Nanobody swaps against a LuxR-type regulator

A binder at this site has to cover two kinds of surface: helices rich in alanine, leucine and isoleucine, and loops with polar backbone groups that need partners if buried. The target is a LuxR C-terminal-related transcriptional regulator from Pseudoalteromonas fenneropenaei, possibly one domain of it. Nothing here has been assayed, so structures and binding effects alike are model predictions.

Target: MKYRMVHRNVGNEEARMHSIRNRLSKRECDVFRFLLSGYSYQGIAERLFITKNTVKFHASNIYKKLNVLNRIELAAQYLPLINIDIQTIEESKVK

Starting nanobody: QVQLVESGGGLVQAGGSLRLSCAASGFTFSNYIIYWYRQAPGKEREWVAAIISGSGSTRYADSVKGRFTISRDNAKNTVYLQMNSLKPEDTAVYYCNVVVLTDDGALRSYWGQGTQVTVSA

Co-folded model of the target and the binder:
């Protein structure tokens, strides 16, 4: 039996993504998504058909606009909130 | 080579406390985040808390703020989740997750197998 009001903020993740898109340029949004997905700068460059230095430039601007110091802090703040899958690897041990 | 082992789960009454541990090995602690996540049966995995290497900054989900505390012991390479004022809705498998920055600039994610927490009314 359902008798309780649901007070979940269903749009929190979408609202946060909307806010991020409003603060970043279109290209910066593309780079942001790849950064959170765990791609190397070179991997991002290849996927966006730009240079690695251009990726680093966009990343630096993203950090500034989102008030984070680096990629680890970006991930710490945004990865749990946006529910993006990182490349997850179950690595075999090689010593 | 990266290994994460959670422990400290169990059965506890509502209002009680538990301390979870995540023992980490197989990587150098320079640029990483350790997260706690939880997953209740039939529900999606949900983020609980995070601690960042270097600064030691912590973050918490709103549902656990003021009740849970994440901390680390560098000498033991172990991260803890102190869970106080437990509620039945905290019942879940709790997972330790480490996200590391690799030398080539990528992020890699590693998961433990989880530890069960059950909070009875």
């Amino acid at each position: 039996m359902k008798y309780r009001m649901v007070h979940r903020n269903v749009g929190n993740e979408e609202a946060r993504m909307h806010s991020i898109r409003n603060r970043l340029s279109k290209r910066e949004c593309d780079v942001f998504r790849f950064l959170l997905s765990g791609y190397s700068y070179q991997g991002i460059a290849e996927r966006l058909f730009i240079t690695k230095n251009t990726v680093k430039f966009h990343a630096s601007n993203i950090y500034k606009k989102l008030n984070v110091l680096n990629r680890i802090e970006l991930a710490a703040q945004y990865l749990p909130l946006i529910n993006i899958d990182i490349q997850t690897i179950e690595e075999s041990k090689v010593k | 080579q990266v290994q994460l082992v959670e422990s400290g789960g169990g059965l506890v009454q509502a209002g009680g406390s538990l301390r979870l541990s995540c023992a980490a090995s197989g990587f150098t602690f320079s640029n990483y985040i350790i997260y706690w996540y939880r997953q209740a049966p039939g529900k999606e995995r949900e983020w609980v808390a995070a601690i960042i290497s270097g600064s030691g900054s912590t973050r918490y989900a709103d549902s656990v703020k003021g009740r849970f505390t994440i901390s680390r012991d560098n000498a033991k390479n172990t991260v803890y989740l102190q869970m106080n004022s437990l509620k039945p809705e905290d019942t879940a498998v709790y997972y330790c997750n480490v996200v590391v920055l690799t030398d080539d600039g990528a992020l890699r994610s590693y998961w433990g197998q989880g530890t069960q927490v059950t909070v009875s009314a």

Numbering runs sequentially along each chain, with no antibody scheme. Swaps are always in the binder, and each variant is compared with the template, the best design so far. Initially, the binder's Ile33, Tyr35, Trp47, Ile52 and Arg59 face the target's helical surface from Ile72 to Pro80, while CDR3 reaches target Gly38, Ser40 and Arg71.

A106S yields a binder predicted to grip the target about as firmly as the template. In CDR3, serine rests against target Ser40 as alanine does, and a shift brings binder Asp104 there too. The hydroxyl offers no evident advantage, and the template stands.

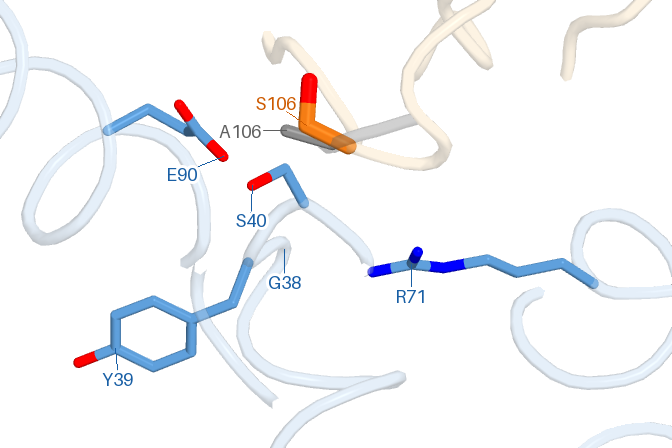
A106S near target Gly38, Tyr39, Ser40 and Arg71, with the old side chain gray, the new one orange and target residues blue. Only one of the repeated predictions is pictured each time, with dashes for its possible hydrogen bonds; the text counts only contacts that most of the models share.

For S109F, the predicted binding outlook is negative. CDR3 Ser109 only grazes target Thr88 and Ile89, whereas phenylalanine meets Gly38, Ile86 and Ile89. The binder moves, and its Tyr35 and Arg59 find new hydrogen bonds to the target backbone. These added contacts do not explain the loss, and the swap is dropped.

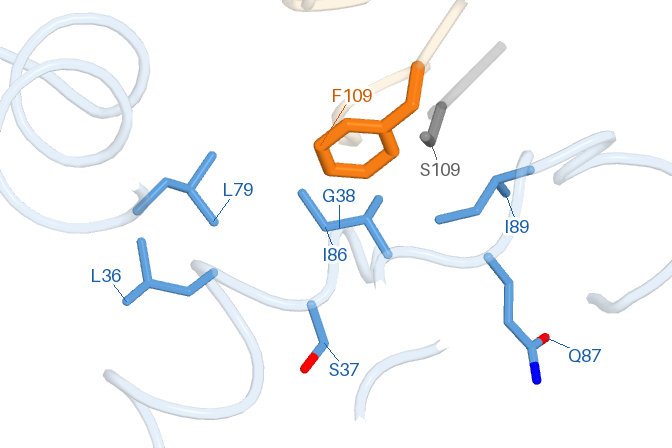
S109F near target Gly38, Ile86 and Ile89.

Variant N31D+I33N+S109K shows a large loss in predicted affinity, with no reliable bound arrangement. In the template, CDR1 Ile33 covers target Ile72, Ala75 and Ala76, while the other swapped residues make only glancing contact. A polar amide may suit that greasy patch poorly, though the new charges could also contribute.

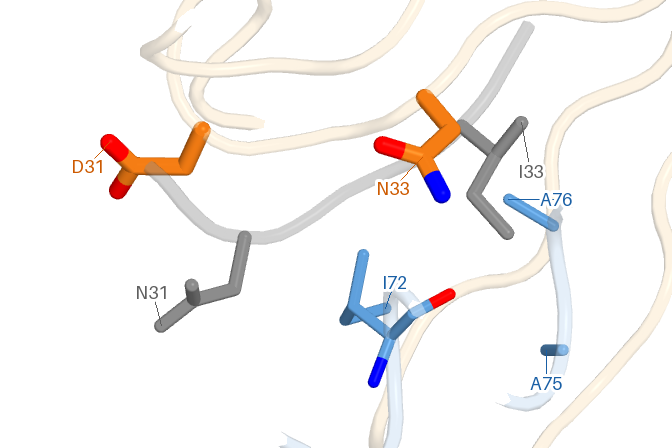
I33N and N31D laid onto the template's pose, near target Ile72, Ala75 and Ala76.

Given N31K+I33M+I52L, modelled binding drops sharply, and the binder cannot be placed with confidence. Binder Ile33 and CDR2 Ile52 both lean on target Ala76 in the template. Their replacements remain hydrophobic, so shape may matter here, unless the new lysine near target Ile72 is responsible.

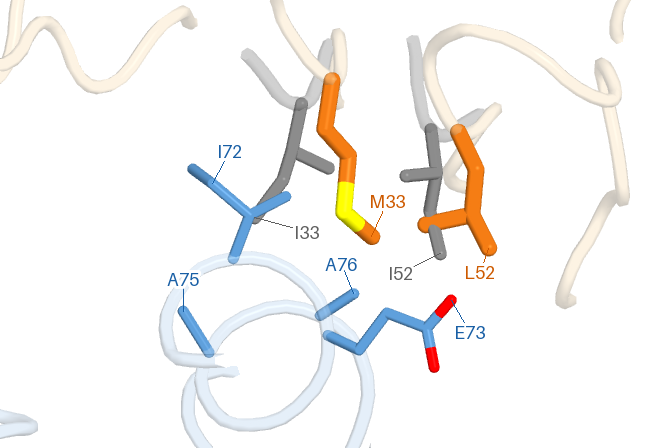
I33M and I52L laid onto the template's pose, near target Ile72, Glu73, Ala75 and Ala76.

Following Y32V, the complex shows essentially unchanged predicted binding. Either side chain at this CDR1 position merely brushes target Ile72, which binder Ile52 now also reaches. The ring seems dispensable, but the template keeps it.

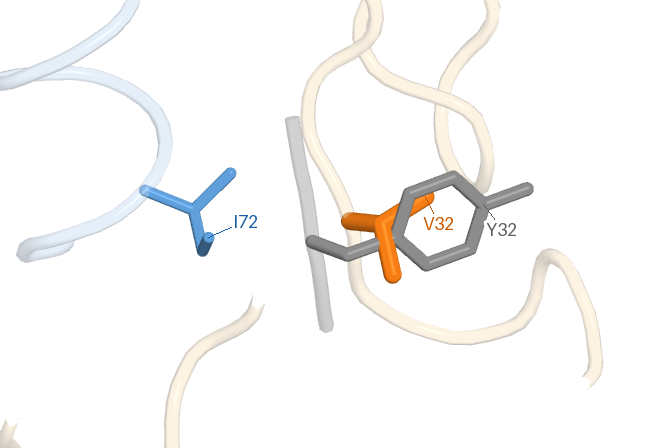
Y32V beside target Ile72.

In mutant I33E+L101I, predicted binding is greatly diminished, and no trustworthy complex emerges. Both original residues, including CDR3 Leu101, lie against target Ile72. Burying a carboxylate on this nonpolar face would be costly, a plausible cause that cannot be separated from the altered branching at position 101.

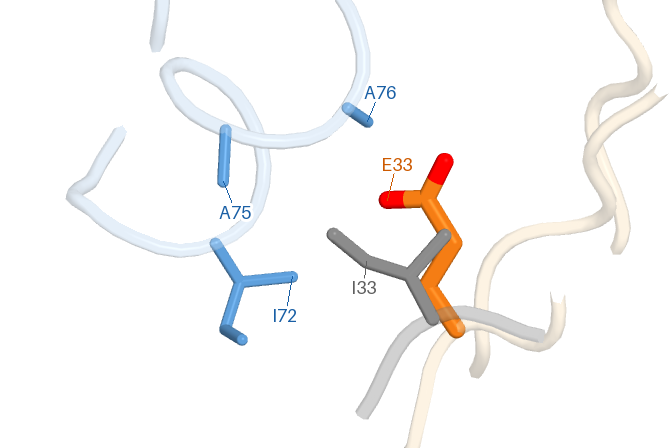
I33E laid onto the template's pose, near target Ile72, Ala75 and Ala76.

V99H yields a binder expected to hold the target less firmly. CDR3 Val99 sits at the fringe of target Ile72 and Leu79, while histidine settles against Ile86 instead. A polar ring may be a poor match for these aliphatic neighbours, and valine stays.

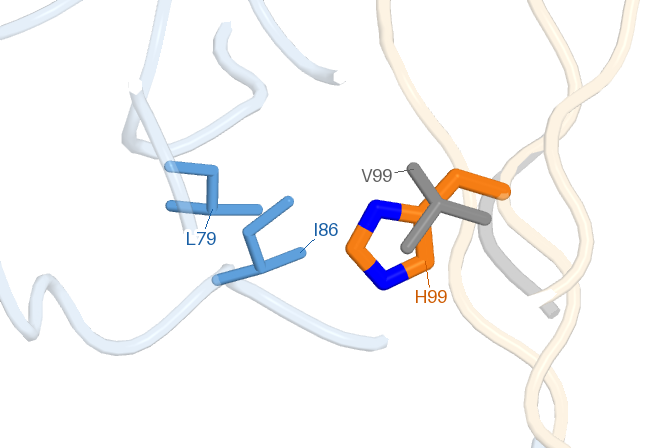
V99H near target Leu79 and Ile86.

The predicted outlook for Y35K+G105L+L107N is strongly negative, with no dependable docking. All these swaps hit template contacts. Binder Tyr35 hydrogen-bonds to the backbone of target Ala75 and lies against Leu79 and Pro80. The binder's Gly105 backbone bonds to target Arg71, while its Leu107 pairs backbones with target Gly38 and leans on Arg71. Lost hydrophobic cover or a distorted CDR3 could each be responsible.

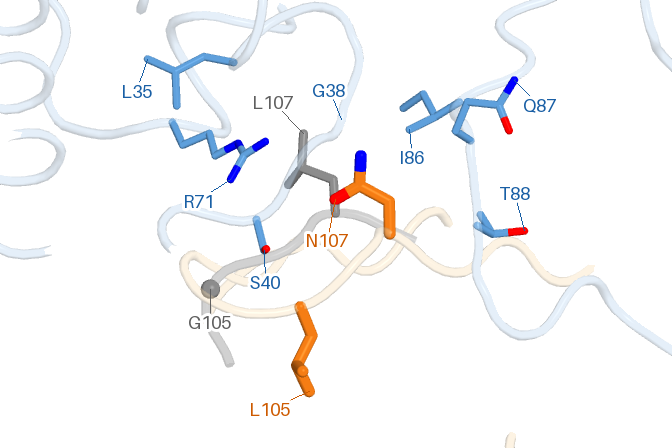
L107N and G105L near target Leu35, Gly38, Arg71 and Ile86.

Variant Y110F brings no appreciable change in computed affinity. Neither ring at this CDR3 position keeps steady contact with the target, which probably explains why the hydroxyl matters little. The template is retained.

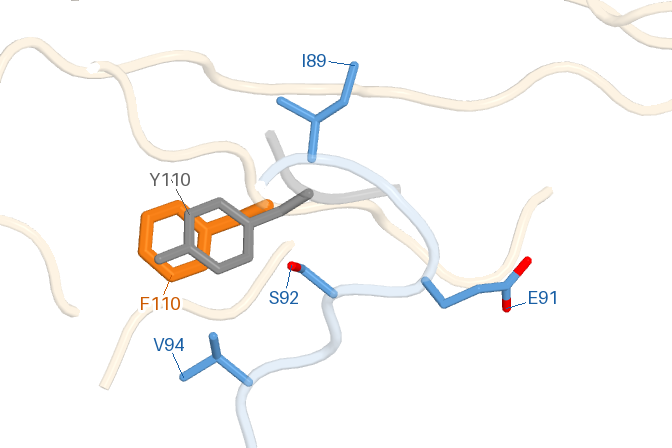
Y110F near target Ile89, Glu91, Ser92 and Val94.

With A106G+S109N, predicted binding stays about level. Glycine trades alanine's contact with target Ser40 for faint ones around it, and asparagine reaches target Ile86. The binder shifts, bringing its Asp104 against target Ser40. Small gains and losses may cancel, and neither swap is kept.

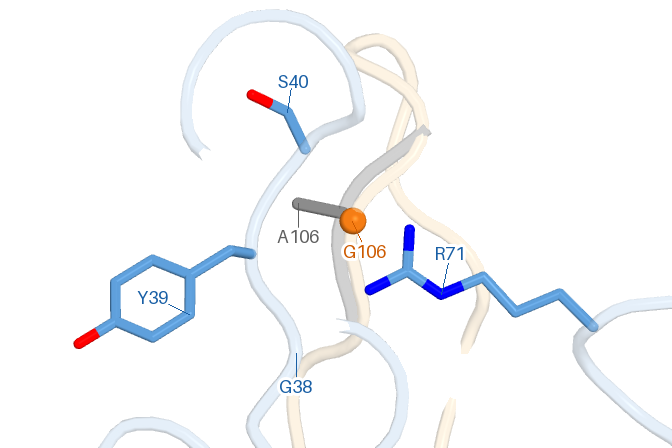
A106G near target Gly38, Tyr39, Ser40 and Arg71.

Following I33V+R59L, the modelled complex shows improved binding. Valine keeps only target Ala76 from isoleucine's footprint. In CDR2, Arg59 meets just target Gln77, whereas leucine reaches Tyr3 and Ala76 as well. Exchanging a charge for broader nonpolar cover could explain the gain, though neither swap is tested alone. This variant becomes the template.

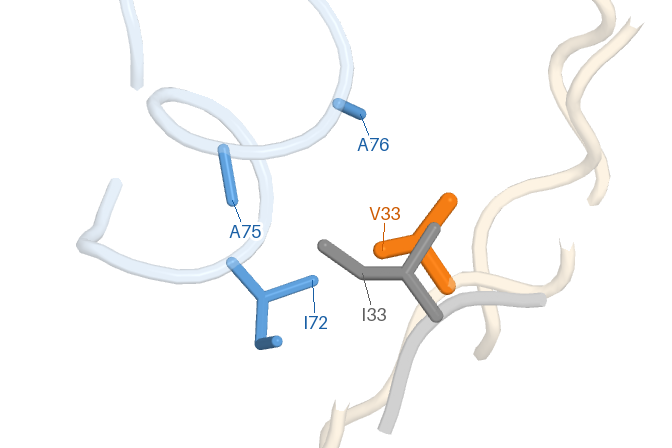
I33V near target Ile72, Ala75 and Ala76.

In mutant A106L, predicted binding is severely diminished. Leucine extends beyond target Ser40 to Tyr39, but the binder moves and its Leu107 loses the backbone hydrogen bond with target Gly38. The longer side chain appears to pry the loops apart, so alanine stays.

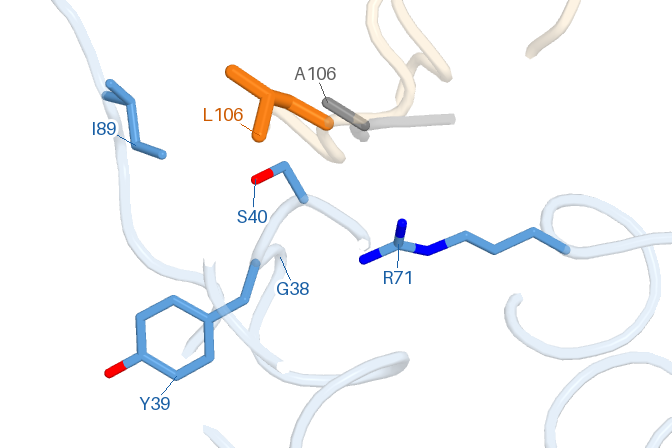
A106L near target Gly38, Tyr39, Ser40 and Arg71.

Y35F yields a binder predicted to grip more firmly. Removing this CDR1 hydroxyl forfeits the hydrogen bond to target Ala75. As the binder resettles, however, the ring adds target Leu79 to its contacts with Ala76 and Pro80, and binder Val99 also closes onto Leu79. The nonpolar fit seems worth more than the bond, and Phe35 joins the template.

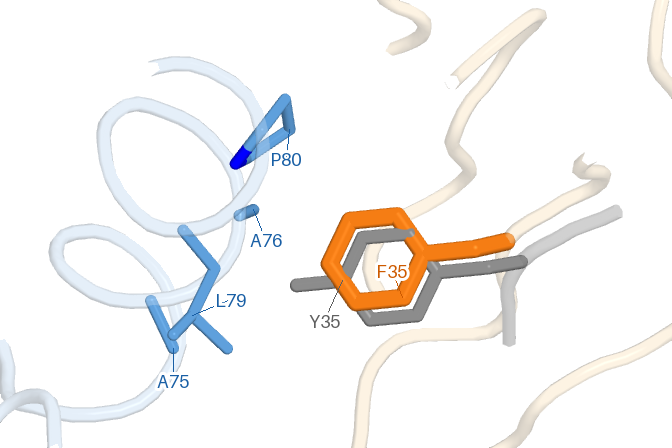
Y35F near target Ala75, Ala76, Leu79 and Pro80.

For I52F+S55I+L101F, the computed outlook is strongly negative. The rings keep their predecessors' target partners, Glu73 and Ala76 for position 52 and Arg71 and Ile72 for position 101, while CDR2 position 55 still makes no lasting contact. Yet the binder shifts, its Val33 leaving target Ala76 and its Leu59 leaving target Gln77. The extra bulk may prop it off the helix, and the swaps are discarded.

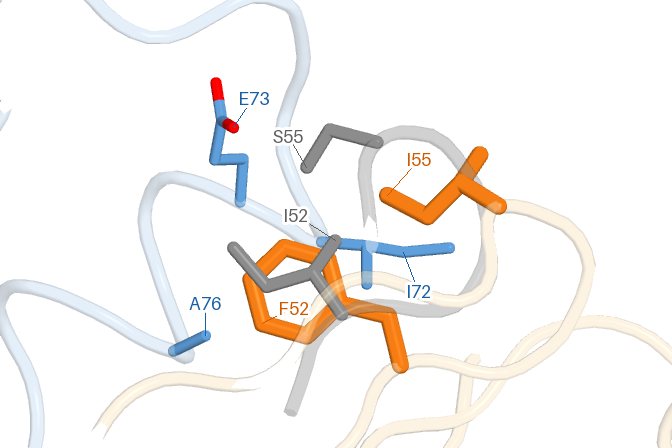
I52F and S55I near target Ile72, Glu73 and Ala76.

Variant N31M+A106V+Y110K shows a gain in predicted affinity. CDR1 methionine lies against target Asn70 and Ile72, where asparagine only skims Ile72. Valine, shorter than leucine, keeps the contact with target Ser40. Lysine, unlike the tyrosine it replaces, engages target Ile89, as binder Arg108 also does after a shift. Wider coverage may be the cause, but no single swap can be credited. All are carried into the template.

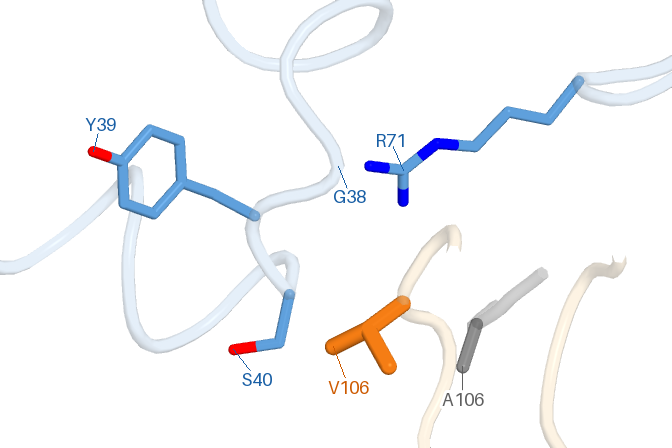
A106V near target Gly38, Tyr39, Ser40 and Arg71.

Given G26L+Y32R+G105S, modelled binding drops. CDR1 position 26 remains out of steady contact, arginine grazes target Ile72 as tyrosine does, and serine preserves the backbone bond to target Arg71. Binder Val33 even gains contact with target Ile72, so the contacts leave the loss unexplained. Replacing glycines might strain the loops, and the template is unchanged.

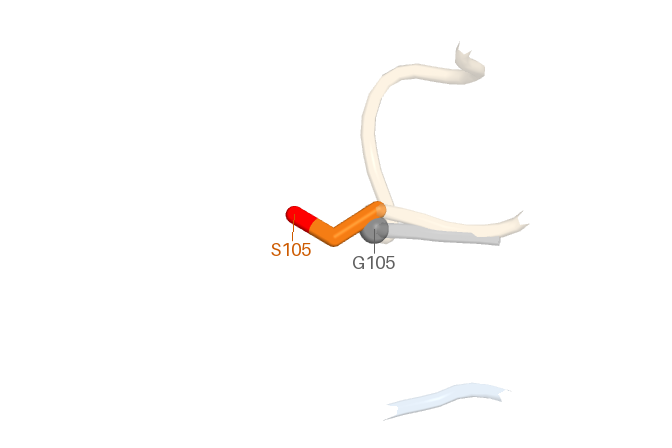
G105S, with no target residue close enough to be drawn.

The best design carries N31M+I33V+Y35F+R59L+A106V+Y110K. It is predicted to bind far better than the start, through a confidently modelled interface.

Final nanobody: QVQLVESGGGLVQAGGSLRLSCAASGFTFSMYVIFWYRQAPGKEREWVAAIISGSGSTLYADSVKGRFTISRDNAKNTVYLQMNSLKPEDTAVYYCNVVVLTDDGVLRSKWGQGTQVTVSA

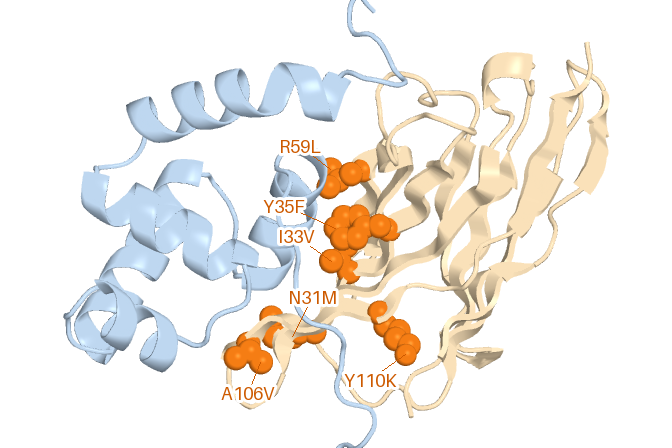
The final complex, with the target pale blue, the binder pale orange and side chains that differ from the start as orange spheres.

The predictions favor a close, nonpolar fit over the target's helical face. The binder's Val33, Ile52 and Leu59 gather around target Ala76, while its Phe35, Trp47 and Val99 cover target Leu79 and Pro80 between them. Binder Met31 and Leu101 attend to target Ile72. Modest aliphatic side chains suit most of these positions, with aromatic rings at 35 and 47.

Along the target's loops, the predictions favor preserving CDR3 backbone hydrogen bonds: binder Gly105 with target Arg71, binder Leu107 with target Gly38, and binder Ser109 with target Gln87 and Ile89. Position 106 takes a compact side chain, up to valine, and the binder's Val100, Arg108 and Lys110 flank target Ile89.

They disfavor leucine at binder position 106, phenylalanine at 109 and histidine at 99. Polar or charged residues at 33 and rings at 52 or 101 also look risky, although that evidence comes only from combined swaps. An added contact is a poor bargain if it displaces the backbone pairing or the cover over the helix.